An arginine, followed directly by a lysine on the same β-strand, marked the site on the bacterial hydrogenase assembly chaperone HypC against which an antibody Fv was varied. All structures and binding effects described here were computed, not measured.

Target sequence: MCIAVPMKILSIENNKAVVELGGITRKARIDLIPDLKVGDYVIVYAGFAIEKVDEKMAKEVQEIFDEIQEYE

Starting Fv: VH: QVQLQQSGAELARPGASVKLSCKASGYTFTYYYINWVKQRTGQGLEWIGEIDPFFGITYYNEKFKGKATLTADKSSSTAYMQLSSLTSEDSAVYFCTREKLGTKPHLYTLDYWGQGTLVTVSA VL: QAVVTQESALTTSPGETVTLTCRSSTGAVTERHSANWVQEKPDHLFTGLIGGTSNRVPGVPARFSGSLIGDKAALTITGAQTEDEAIYFCALVINDDWVFGGGTKLTVL

Predicted structure:
């Protein structure tokens, strides 16, 4: 089904954000988490930010997803 | 070079279904959204919906919910659109187009287009 | 339902500057609408020119530029060439949907 992925917020408008993983940008809804700002890292699932995570954790997981993208 | 190669023309009867394909090459398929657009003869363009091939998430124009189903296959770099319960109103040329999201707000670009697939629905 | 309106036809000459416009029934066109311009040549050959209002697609000639003029999106061709004869569609993002205009037939004589 959908993958839960840590992504960095690049821009916010109302209840929506553009998020990034390894140079790949995606649309995400941010209705579920208050007070998000540009630069925050969030777990994205099914097009929604579902949890804010710290930068260190997000970057470690991001390295794994970068490796997966290269394989594919 | 970026290329979107669409499947060949379809001739179908009312009530049937057809599945159109859009094979991407020249770029990393999962990096970009794929949009589908309908053009009826002598008429403008209608947006049907889009799919995120990385997450498999779809977004539809409300008018086409229940009519169109978008899927994607990462391993073959191919996007698909199934049209169901066909009527004469579905006769049109259908295009896939790649959507790039930039890193700045509202920087969305439909940059490369497929050659179109003609669907003809006849009684 | 939102309606996006373009000139139905325009005529220009080689070397002239021509501007095509794109208007929304919902109000002024802004950066939030992410105006796109797409060229259609025979037979169903579509080429993206501009996205995000003014961002030129790589490989598109510099004579094509996008902007906002008043309440409309605009495509300006500076120094039109005979090969620019085509139909030009604008597309706007309105309420998360892409909405296309009816297209402008540009004739270069």
């Amino acid at each position: 089904m959908c993958i839960a992925v840590p992504m960095k917020i690049l821009s916010i408008e109302n209840n929506k954000a553009v998020v990034e993983l390894g140079g790949i940008t995606r649309k995400a809804r941010i209705d579920l988490i208050p007070d998000l700002k540009v630069g925050d890292y969030v777990i994205v699932y099914a097009g929604f930010a579902i949890e804010k995570v710290d930068e260190k954790m997000a970057k470690e997981v991001q390295e794994i997803f970068d490796e997966i993208q290269e394989y594919e | 070079q970026v290329q979107l190669q669409q499947s060949g023309a379809e001739l179908a009867r009312p009530g049937a279904s057809v599945k159109l394909s859009c094979k991407a090459s020249g770029y990393t398929f999962t990096y970009y959204y794929i949009n589908w657009v309908k053009q009826r003869t002598g008429q403008g363009l209608e947006w049907i919906g889009e799919i995120d091939p990385f997450f498999g998430i779809t977004y539809y124009n409300e008018k086409f919910k229940g009519k169109a189903t978008l899927t994607a296959d990462k391993s073959s770099s191919t996007a698909y659109m199934q049209l169901s319960s066909l009527t004469s109103e579905d006769s049109a040329v259908y295009f896939c187009t790649r959507e790039k999201l930039g890193t700045k707000p509202h920087l969305y670009t439909l940059d490369y287009w497929g050659q179109g697939t003609l669907v003809t629905v006849s009684a | 339902q939102a309606v996006v309106t373009q000139e139905s036809a325009l005529t220009t000459s080689p070397g002239e500057t021509v501007t095509l416009t794109c208007r929304s029934s919902t109000g002024a066109v802004t950066e939030r609408h992410s105006a796109n311009w797409v060229q259609e040549k025979p037979d169903h050959l579509f080429t993206g020119l501009i996205g995000g209002t003014s961002n030129r697609v790589p490989g598109v000639p510099a004579r094509f530029s996008g902007s906002l003029i008043g309440d409309k999106a605009a495509l300006t061709i500076t120094g039109a060439q005979t090969e620019d004869e085509a139909i030009y569609f604008c597309a706007l993002v309105i309420n998360d949907d892409w909405v296309f205009g009816g297209g402008t037939k540009l004739t270069v004589l």

Antibody residues are labelled heavy or light and numbered sequentially along each chain; unlabelled residues belong to HypC. In the starting model, Arg26 formed a salt bridge with heavy Asp52 and hydrogen bonds with the backbone of heavy Thr30 and Tyr31. Lys27 paired with heavy Glu50 and Glu99, while Glu13 and Lys16 paired with light Arg32 and Asp96, respectively. Each mutant was built from, and compared with, the best design so far.

The first mutant, heavy Y32D+D52W+I57V, replaced a tyrosine that grazed Arg26, the aspartate paired with Arg26, and an isoleucine resting on Ala46. Predicted binding was greatly reduced, and no reliable binding mode emerged. Exchanging the arginine's counter-charge for a bulky indole was a plausible cause, although the substitutions were not separated.

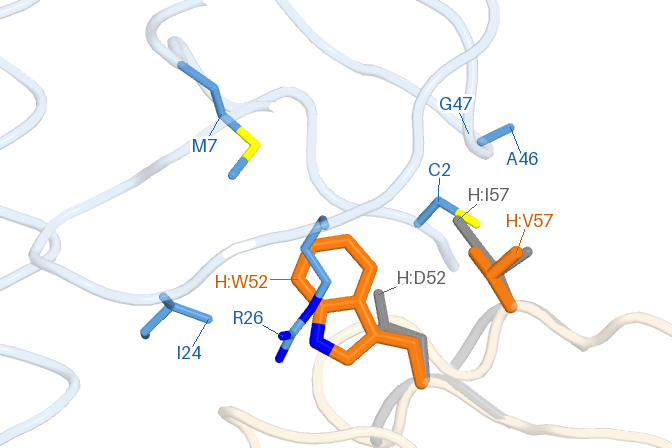
Heavy D52W and I57V superposed on the earlier pose near Arg26 and Ala46, with old side chains in gray, new ones in orange and target residues in blue. In every panel, a dashed line is a polar contact in that particular model; the text follows the consensus of the predictions, so the two can differ.

Heavy G102S+P105K altered CDR-H3, where the glycine lay marginally against Val18 and Thr25 and the proline against Ser11. The modelled interaction became much weaker, and the complex could not be placed with confidence. Losing glycine's backbone freedom may have distorted the loop, or the lysine may have been repelled by Lys16 and Lys27.

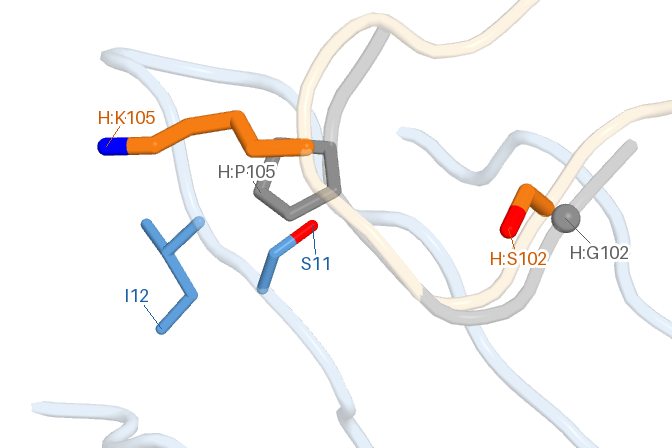
Heavy P105K and G102S with Ser11 and Ile12.

Heavy T30V+D52E changed two partners of Arg26, one bonded through its backbone and the other through its carboxylate. Predicted binding was reduced, and the pose was uncertain. Because glutamate kept the charge, its extra length may have mattered, though the valine could also have been responsible.

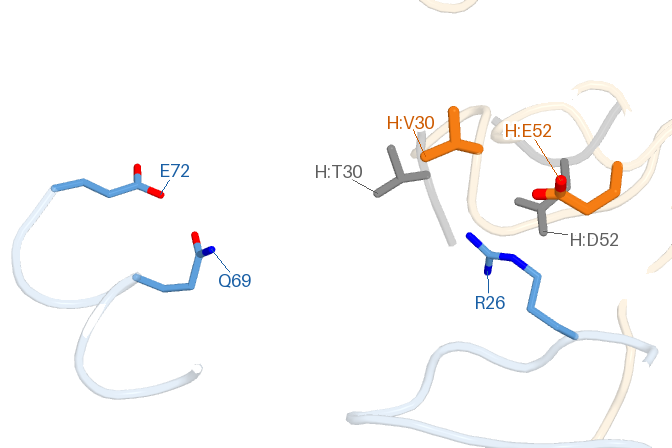
Heavy D52E and T30V with Arg26, Gln69 and Glu72.

Heavy F54R replaced a CDR-H2 ring that lay against Val5. The modelled interaction weakened, leaving no dependable pose. A positive charge was probably ill suited to a nonpolar patch so near Arg26.

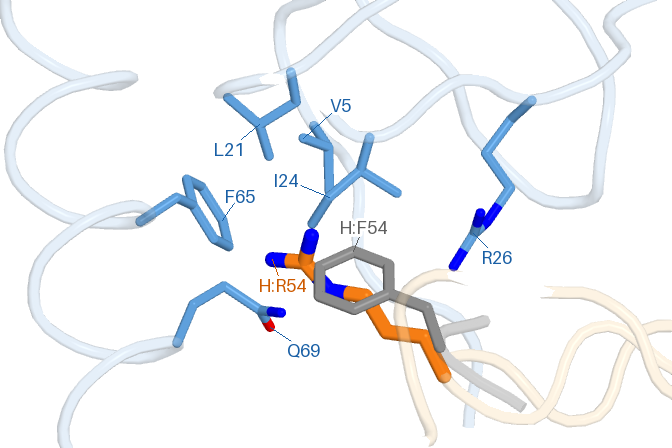
Heavy F54R superposed on the earlier pose, near Val5, Ile24, Arg26 and Phe65.

Heavy Y59Q was combined with light R32Y+D96E, replacing a tyrosine at the edge of Lys27 and the salt-bridge partners of Glu13 and Lys16. Predicted binding was essentially unchanged, and the starting design was retained. Light Glu96 preserved the bridge to Lys16, whereas light Tyr32 only brushed Glu13 and heavy Gln59 made no lasting contact. The bridge to Glu13 thus seemed dispensable, unless small shifts in heavy-chain contacts compensated.

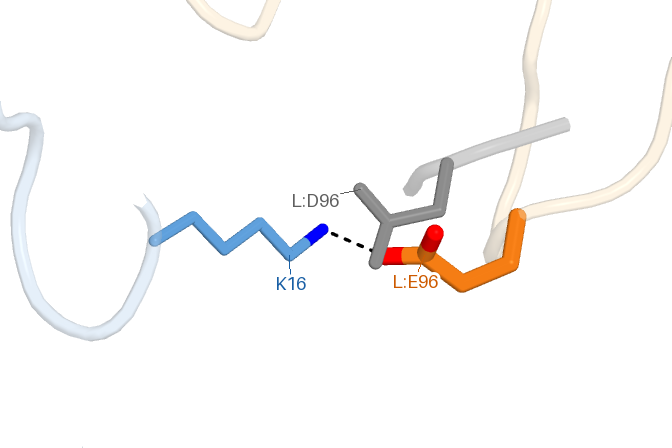
Light D96E with Lys16.

In heavy I57L+T103D+P105Y, the original residues touched Ala46, Leu10 and Ser11, respectively. Predicted binding improved, making this the best design so far. Heavy Leu57 stayed on Ala46, and heavy Asp103 and Tyr105 both made backbone hydrogen bonds to Ser11. The tyrosine also lay across Lys16, Val18 and Lys27, where a ring could cover the valine and the aliphatic stems of the lysines. This wider coverage may have driven the gain, but was not tested alone. Elsewhere, heavy Leu101 reached Val18, heavy Tyr108 met Lys27, and heavy Glu99 lost its salt bridge.

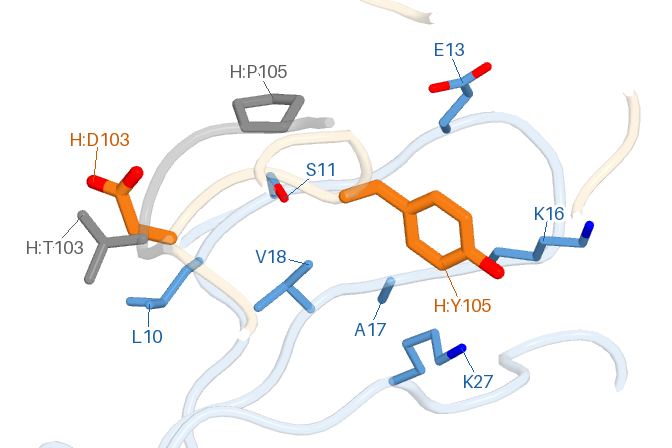
Heavy P105Y and T103D with Leu10, Ser11, Lys16, Val18 and Lys27.

Heavy Y108Q exchanged the ring now leaning on Lys27 for an amide. The modelled interaction grew stronger, and the substitution was carried forward. The glutamine made only slight contact with Lys27 in this model, while heavy Phe54 moved from Val5 to Ile24 and heavy Phe55 settled against Val5 and Met7. A slimmer polar side chain may have eased crowding around the lysine.

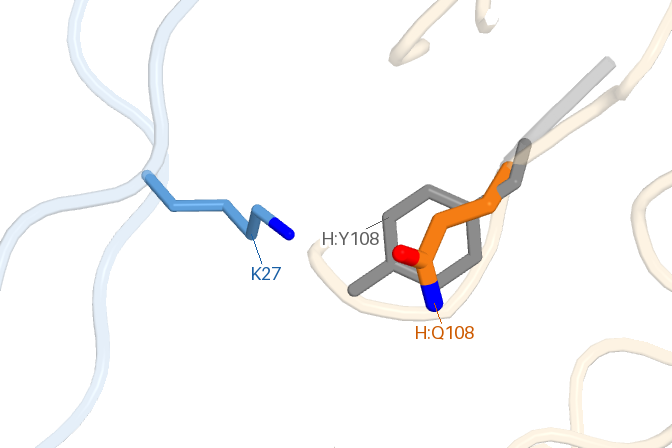
Heavy Y108Q with Lys27.

The next mutant joined heavy Y32F+L101E to light R32H. The tyrosine skirted Arg26, the leucine covered Val18, Thr25, Arg26 and Lys27, and the arginine paired with Glu13. Predicted binding fell sharply. Heavy Glu101 kept contact with Thr25 and Lys27 but lost Val18, Arg26 and the backbone hydrogen bond to Thr25. Heavy Phe32 remained peripheral and light His32 hydrogen-bonded to Glu13, so placing a charge on a largely nonpolar packing surface was the likeliest cause.

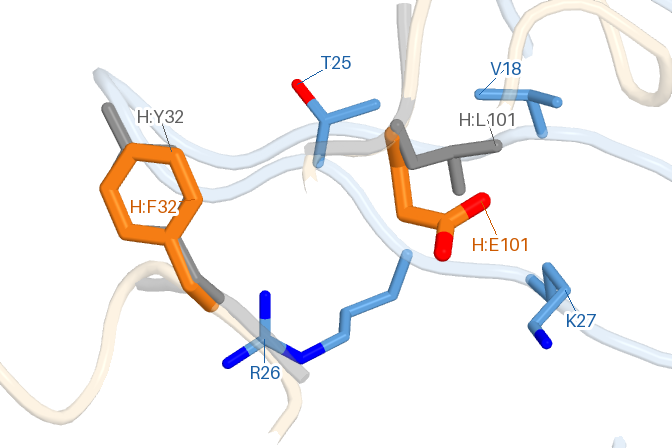
Heavy L101E and Y32F with Val18, Thr25, Arg26 and Lys27.

Heavy F55Q+E99L replaced a ring contacting Val5, Met7, Arg26 and Val44, and a glutamate now scarcely reaching Lys27. Predicted binding improved, and this mutant became the best design so far. Both new residues made little contact, heavy Gln55 with Val44 and heavy Leu99 with Lys27, but heavy Tyr105 and His106 gained backbone hydrogen bonds to Glu13. Removing a poorly paired charge may have let CDR-H3 settle, although the local contacts did not explain the gain.

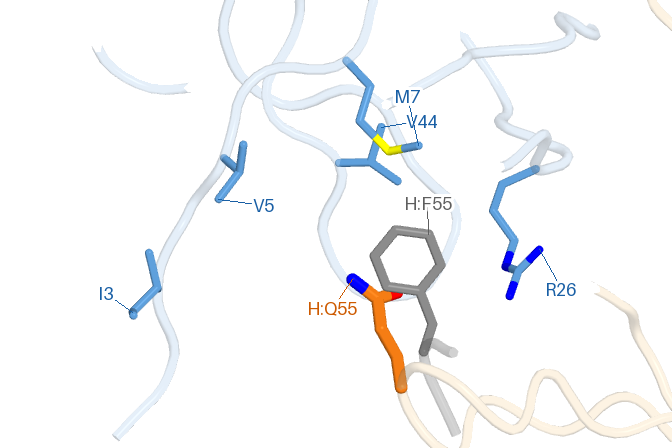
Heavy F55Q with Val5, Met7, Arg26 and Val44.

Heavy Y32H with light V93A changed a residue on the fringe of Arg26 and another with no persistent target contact. The modelled interaction stayed about the same, and neither was kept. The histidine was equally peripheral and the alanine remained off the interface, which probably accounted for the tolerance.

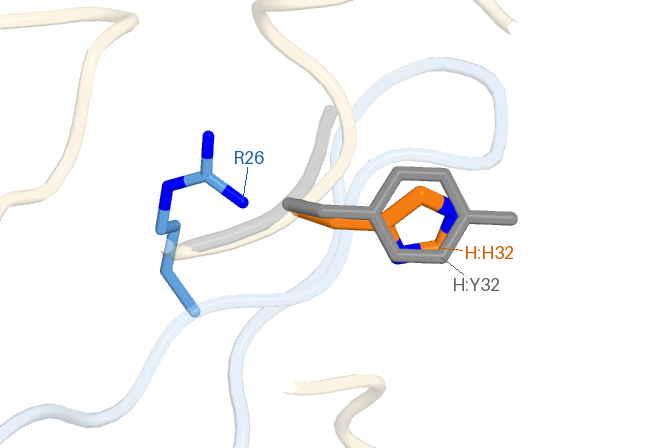
Heavy Y32H with Arg26.

Heavy K100R+T109I involved CDR-H3 residues that did not consistently touch HypC. Predicted binding was little changed, and the pair was not adopted. Neither replacement reached the target, suggesting that these positions contributed little directly.

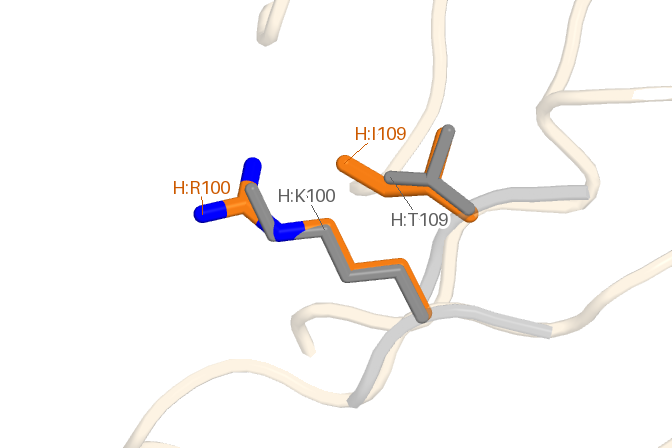
Heavy K100R and T109I, with no target residue close enough to draw.

Heavy D52R+Y105Q replaced the acid paired with Arg26 and the ring spanning Glu13, Lys16, Val18 and Lys27. A large drop in predicted binding followed, with no credible pose. Setting one arginine against another and giving up the aromatic surface could each have been damaging.

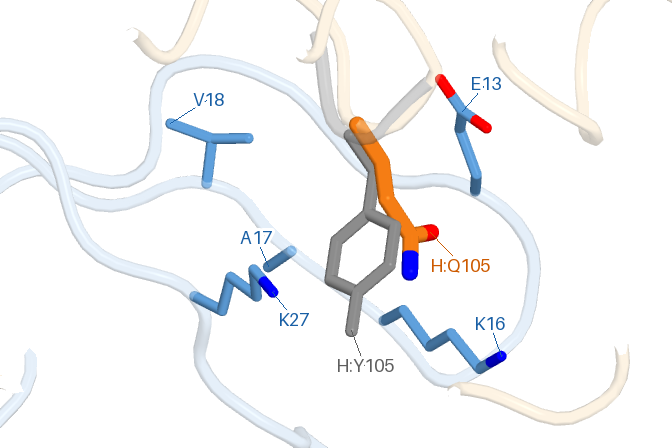
Heavy Y105Q superposed on the earlier pose, near Glu13, Lys16, Val18 and Lys27.

Heavy Y33W+D52N was paired with light R32H. The tyrosine lay against Arg26 and Lys27 and hydrogen-bonded to the latter's backbone, the aspartate bridged to Arg26, and the arginine by now only skimmed Glu13 and Asn14. The modelled interaction was far weaker. Heavy Trp33 retained only packing on Lys27, heavy Asn52 hardly reached Arg26, and the backbone bonds from heavy Thr30 and Tyr31 disappeared. The network around Arg26 had apparently come apart, and a hydrogen bond from light His32 to Glu13 did not compensate.

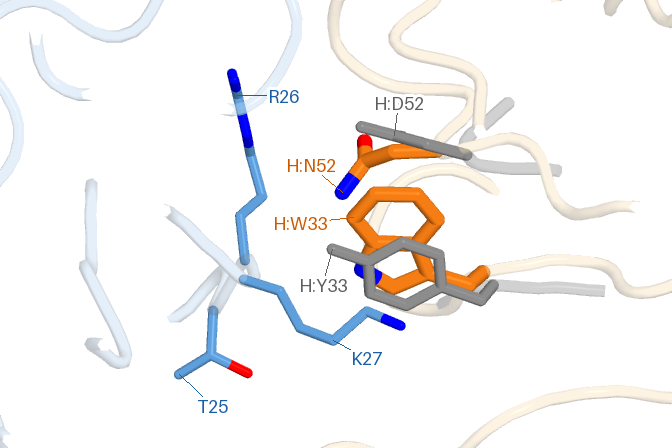
Heavy Y33W and D52N with Thr25, Arg26 and Lys27.

Heavy Y32H+L107D+T109I altered the tyrosine bordering Arg26 and two residues without stable target contacts. Predicted binding was effectively unchanged, so the best design so far stood. The new side chains stayed marginal or out of contact, probably explaining the result, and added packing of heavy Asp103 on Leu10 brought no evident benefit.

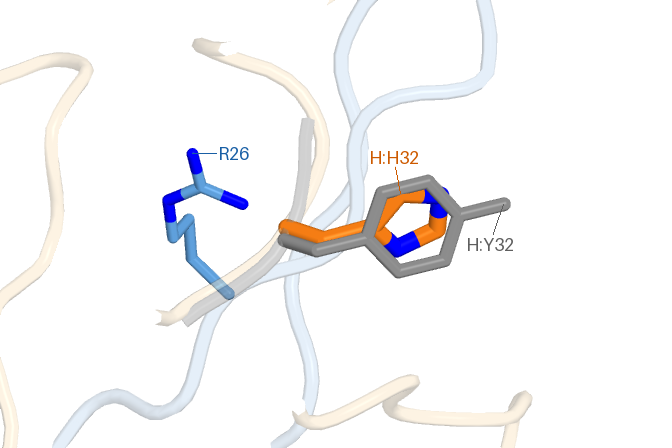
Heavy Y32H with Arg26.

In heavy E50G+L57W+H106K, the glutamate had paired with Lys27, the leucine had rested on Ala46, and the histidine had hydrogen-bonded to Glu13. Predicted binding was strongly reduced. Heavy Trp57 still met Ala46, but heavy Gly50 and Lys106 lost touch with HypC, and heavy Tyr105 lost its backbone bond to Glu13. The loss of polar anchors at Lys27 and Glu13 was the likely cause; the lysine formed no salt bridge despite its complementary charge.

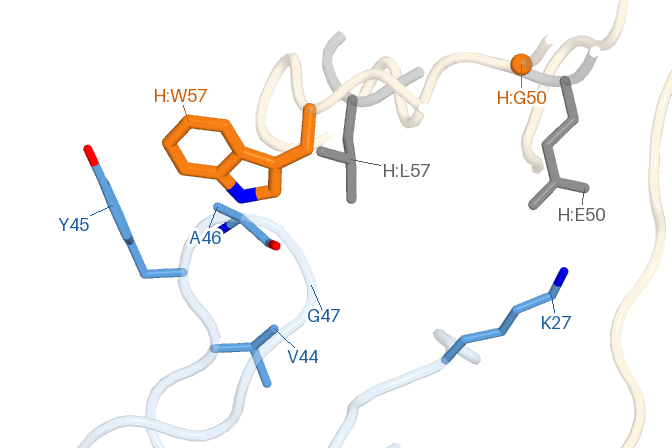
Heavy L57W and E50G with Lys27, Val44, Ala46 and Gly47.

Heavy F54Y+L57T+Y105W changed a ring glancing off Arg26 and Phe65, the leucine on Ala46, and the tyrosine covering Glu13, Lys16, Val18 and Lys27. The modelled interaction was comparable, and the mutant was not taken further. Heavy Tyr54 stayed peripheral and heavy Thr57 kept Ala46. Heavy Trp105 covered Lys16, Ala17, Lys27 and Ala28, while the backbone bonds to Glu13 were lost, suggesting an even trade between two ways of seating an aromatic ring.

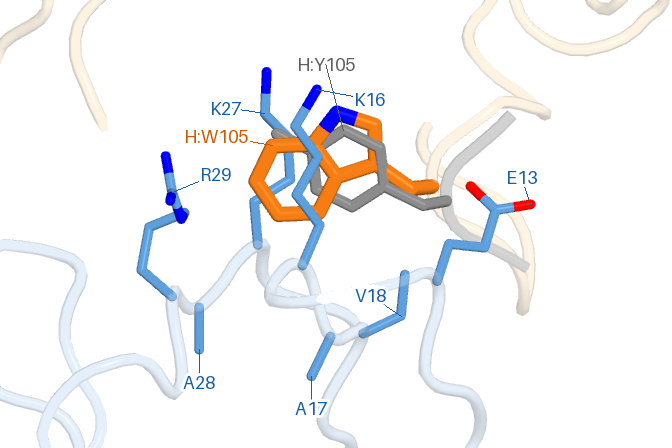
Heavy Y105W with Glu13, Lys16, Ala17, Val18, Lys27 and Ala28.

Heavy D52Y+L57S replaced the salt-bridge partner of Arg26 and the residue against Ala46. Predicted binding dropped steeply. Heavy Tyr52 packed against Arg26, and heavy Ser57 and Gln55 hydrogen-bonded to it, but its bonds to the backbone of heavy Thr30 and Tyr31 were lost. Neutral partners seemed unable to hold the arginine as the aspartate had.

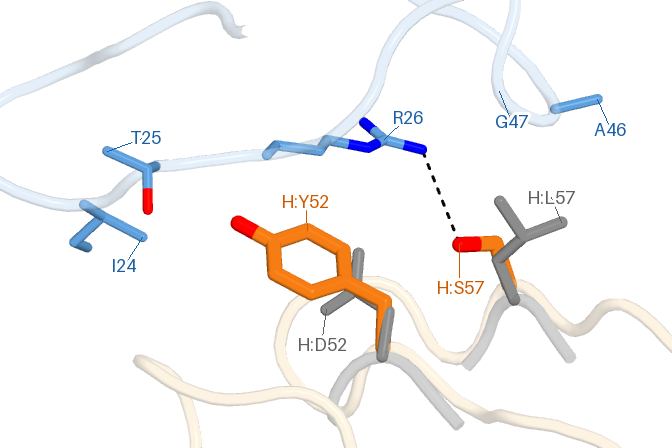
Heavy D52Y and L57S with Ile24, Arg26 and Ala46.

Heavy K100R, made alone, replaced a lysine with no sustained target contact. Predicted binding did not change appreciably, and the lysine was retained. The arginine likewise stayed clear of HypC, as expected for a conservative exchange outside the interface.

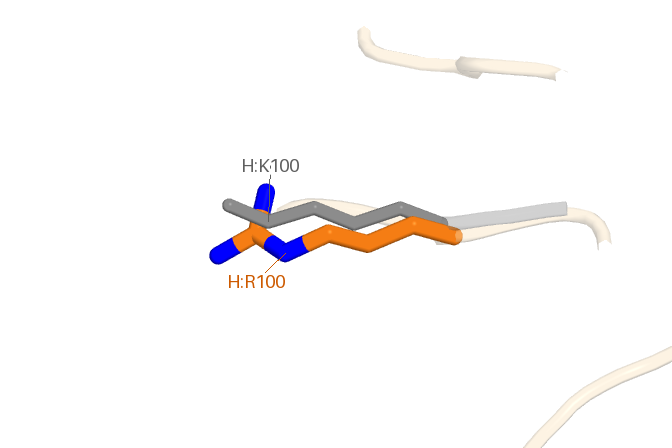
Heavy K100R, with no target residue close enough to draw.

The best design overall carried heavy F55Q+I57L+E99L+T103D+P105Y+Y108Q and the original light chain. Its predicted binding was greatly improved over the start. The interface was modelled with moderate confidence, and in this model heavy Gln108 hydrogen-bonded to Lys27.

Final Fv: VH: QVQLQQSGAELARPGASVKLSCKASGYTFTYYYINWVKQRTGQGLEWIGEIDPFQGLTYYNEKFKGKATLTADKSSSTAYMQLSSLTSEDSAVYFCTRLKLGDKYHLQTLDYWGQGTLVTVSA VL: QAVVTQESALTTSPGETVTLTCRSSTGAVTERHSANWVQEKPDHLFTGLIGGTSNRVPGVPARFSGSLIGDKAALTITGAQTEDEAIYFCALVINDDWVFGGGTKLTVL

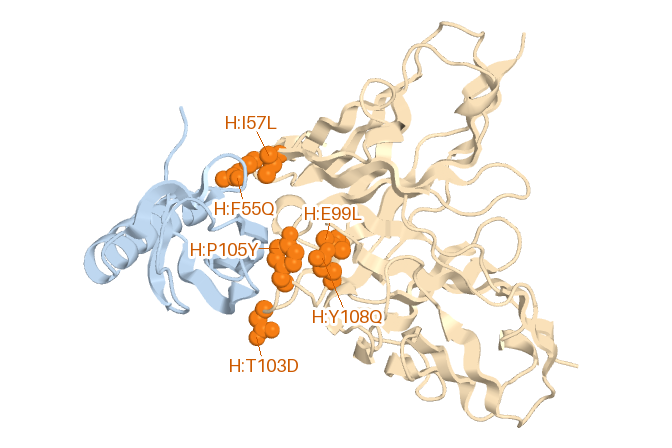
The final complex, with HypC in pale blue, the Fv in pale orange and side chains differing from the start as orange spheres.

Taken together, the predictions favored a binder organized around Arg26 and Lys27. Arg26 was best served by aspartate at heavy 52, supported by the backbone of heavy Thr30 and Tyr31 and the ring of heavy Tyr33. Every mutant lacking that aspartate had reduced predicted binding, although each carried other substitutions too. Around Lys27, the models favored an acid at heavy 50 and glutamine over tyrosine at heavy 108, with no need for a second acid at heavy 99.

Along the adjoining strands, the favored features were leucine at heavy 101 over Val18 and Thr25, an aromatic ring at heavy 105, a backbone bond from heavy 103 to Ser11, and histidine at heavy 106 against Glu13. Either acid at light 96 could pair with Lys16. Heavy 55 did not require a ring, heavy 57 accepted isoleucine, leucine or threonine against Ala46, and heavy 100, 107 and 109 tolerated the changes tried. The predictions argued against arginine at heavy 54 and, less directly, against a charge at heavy 101, lysine or glutamine at heavy 105, and any disruption of the salt bridges from heavy Asp52 and Glu50.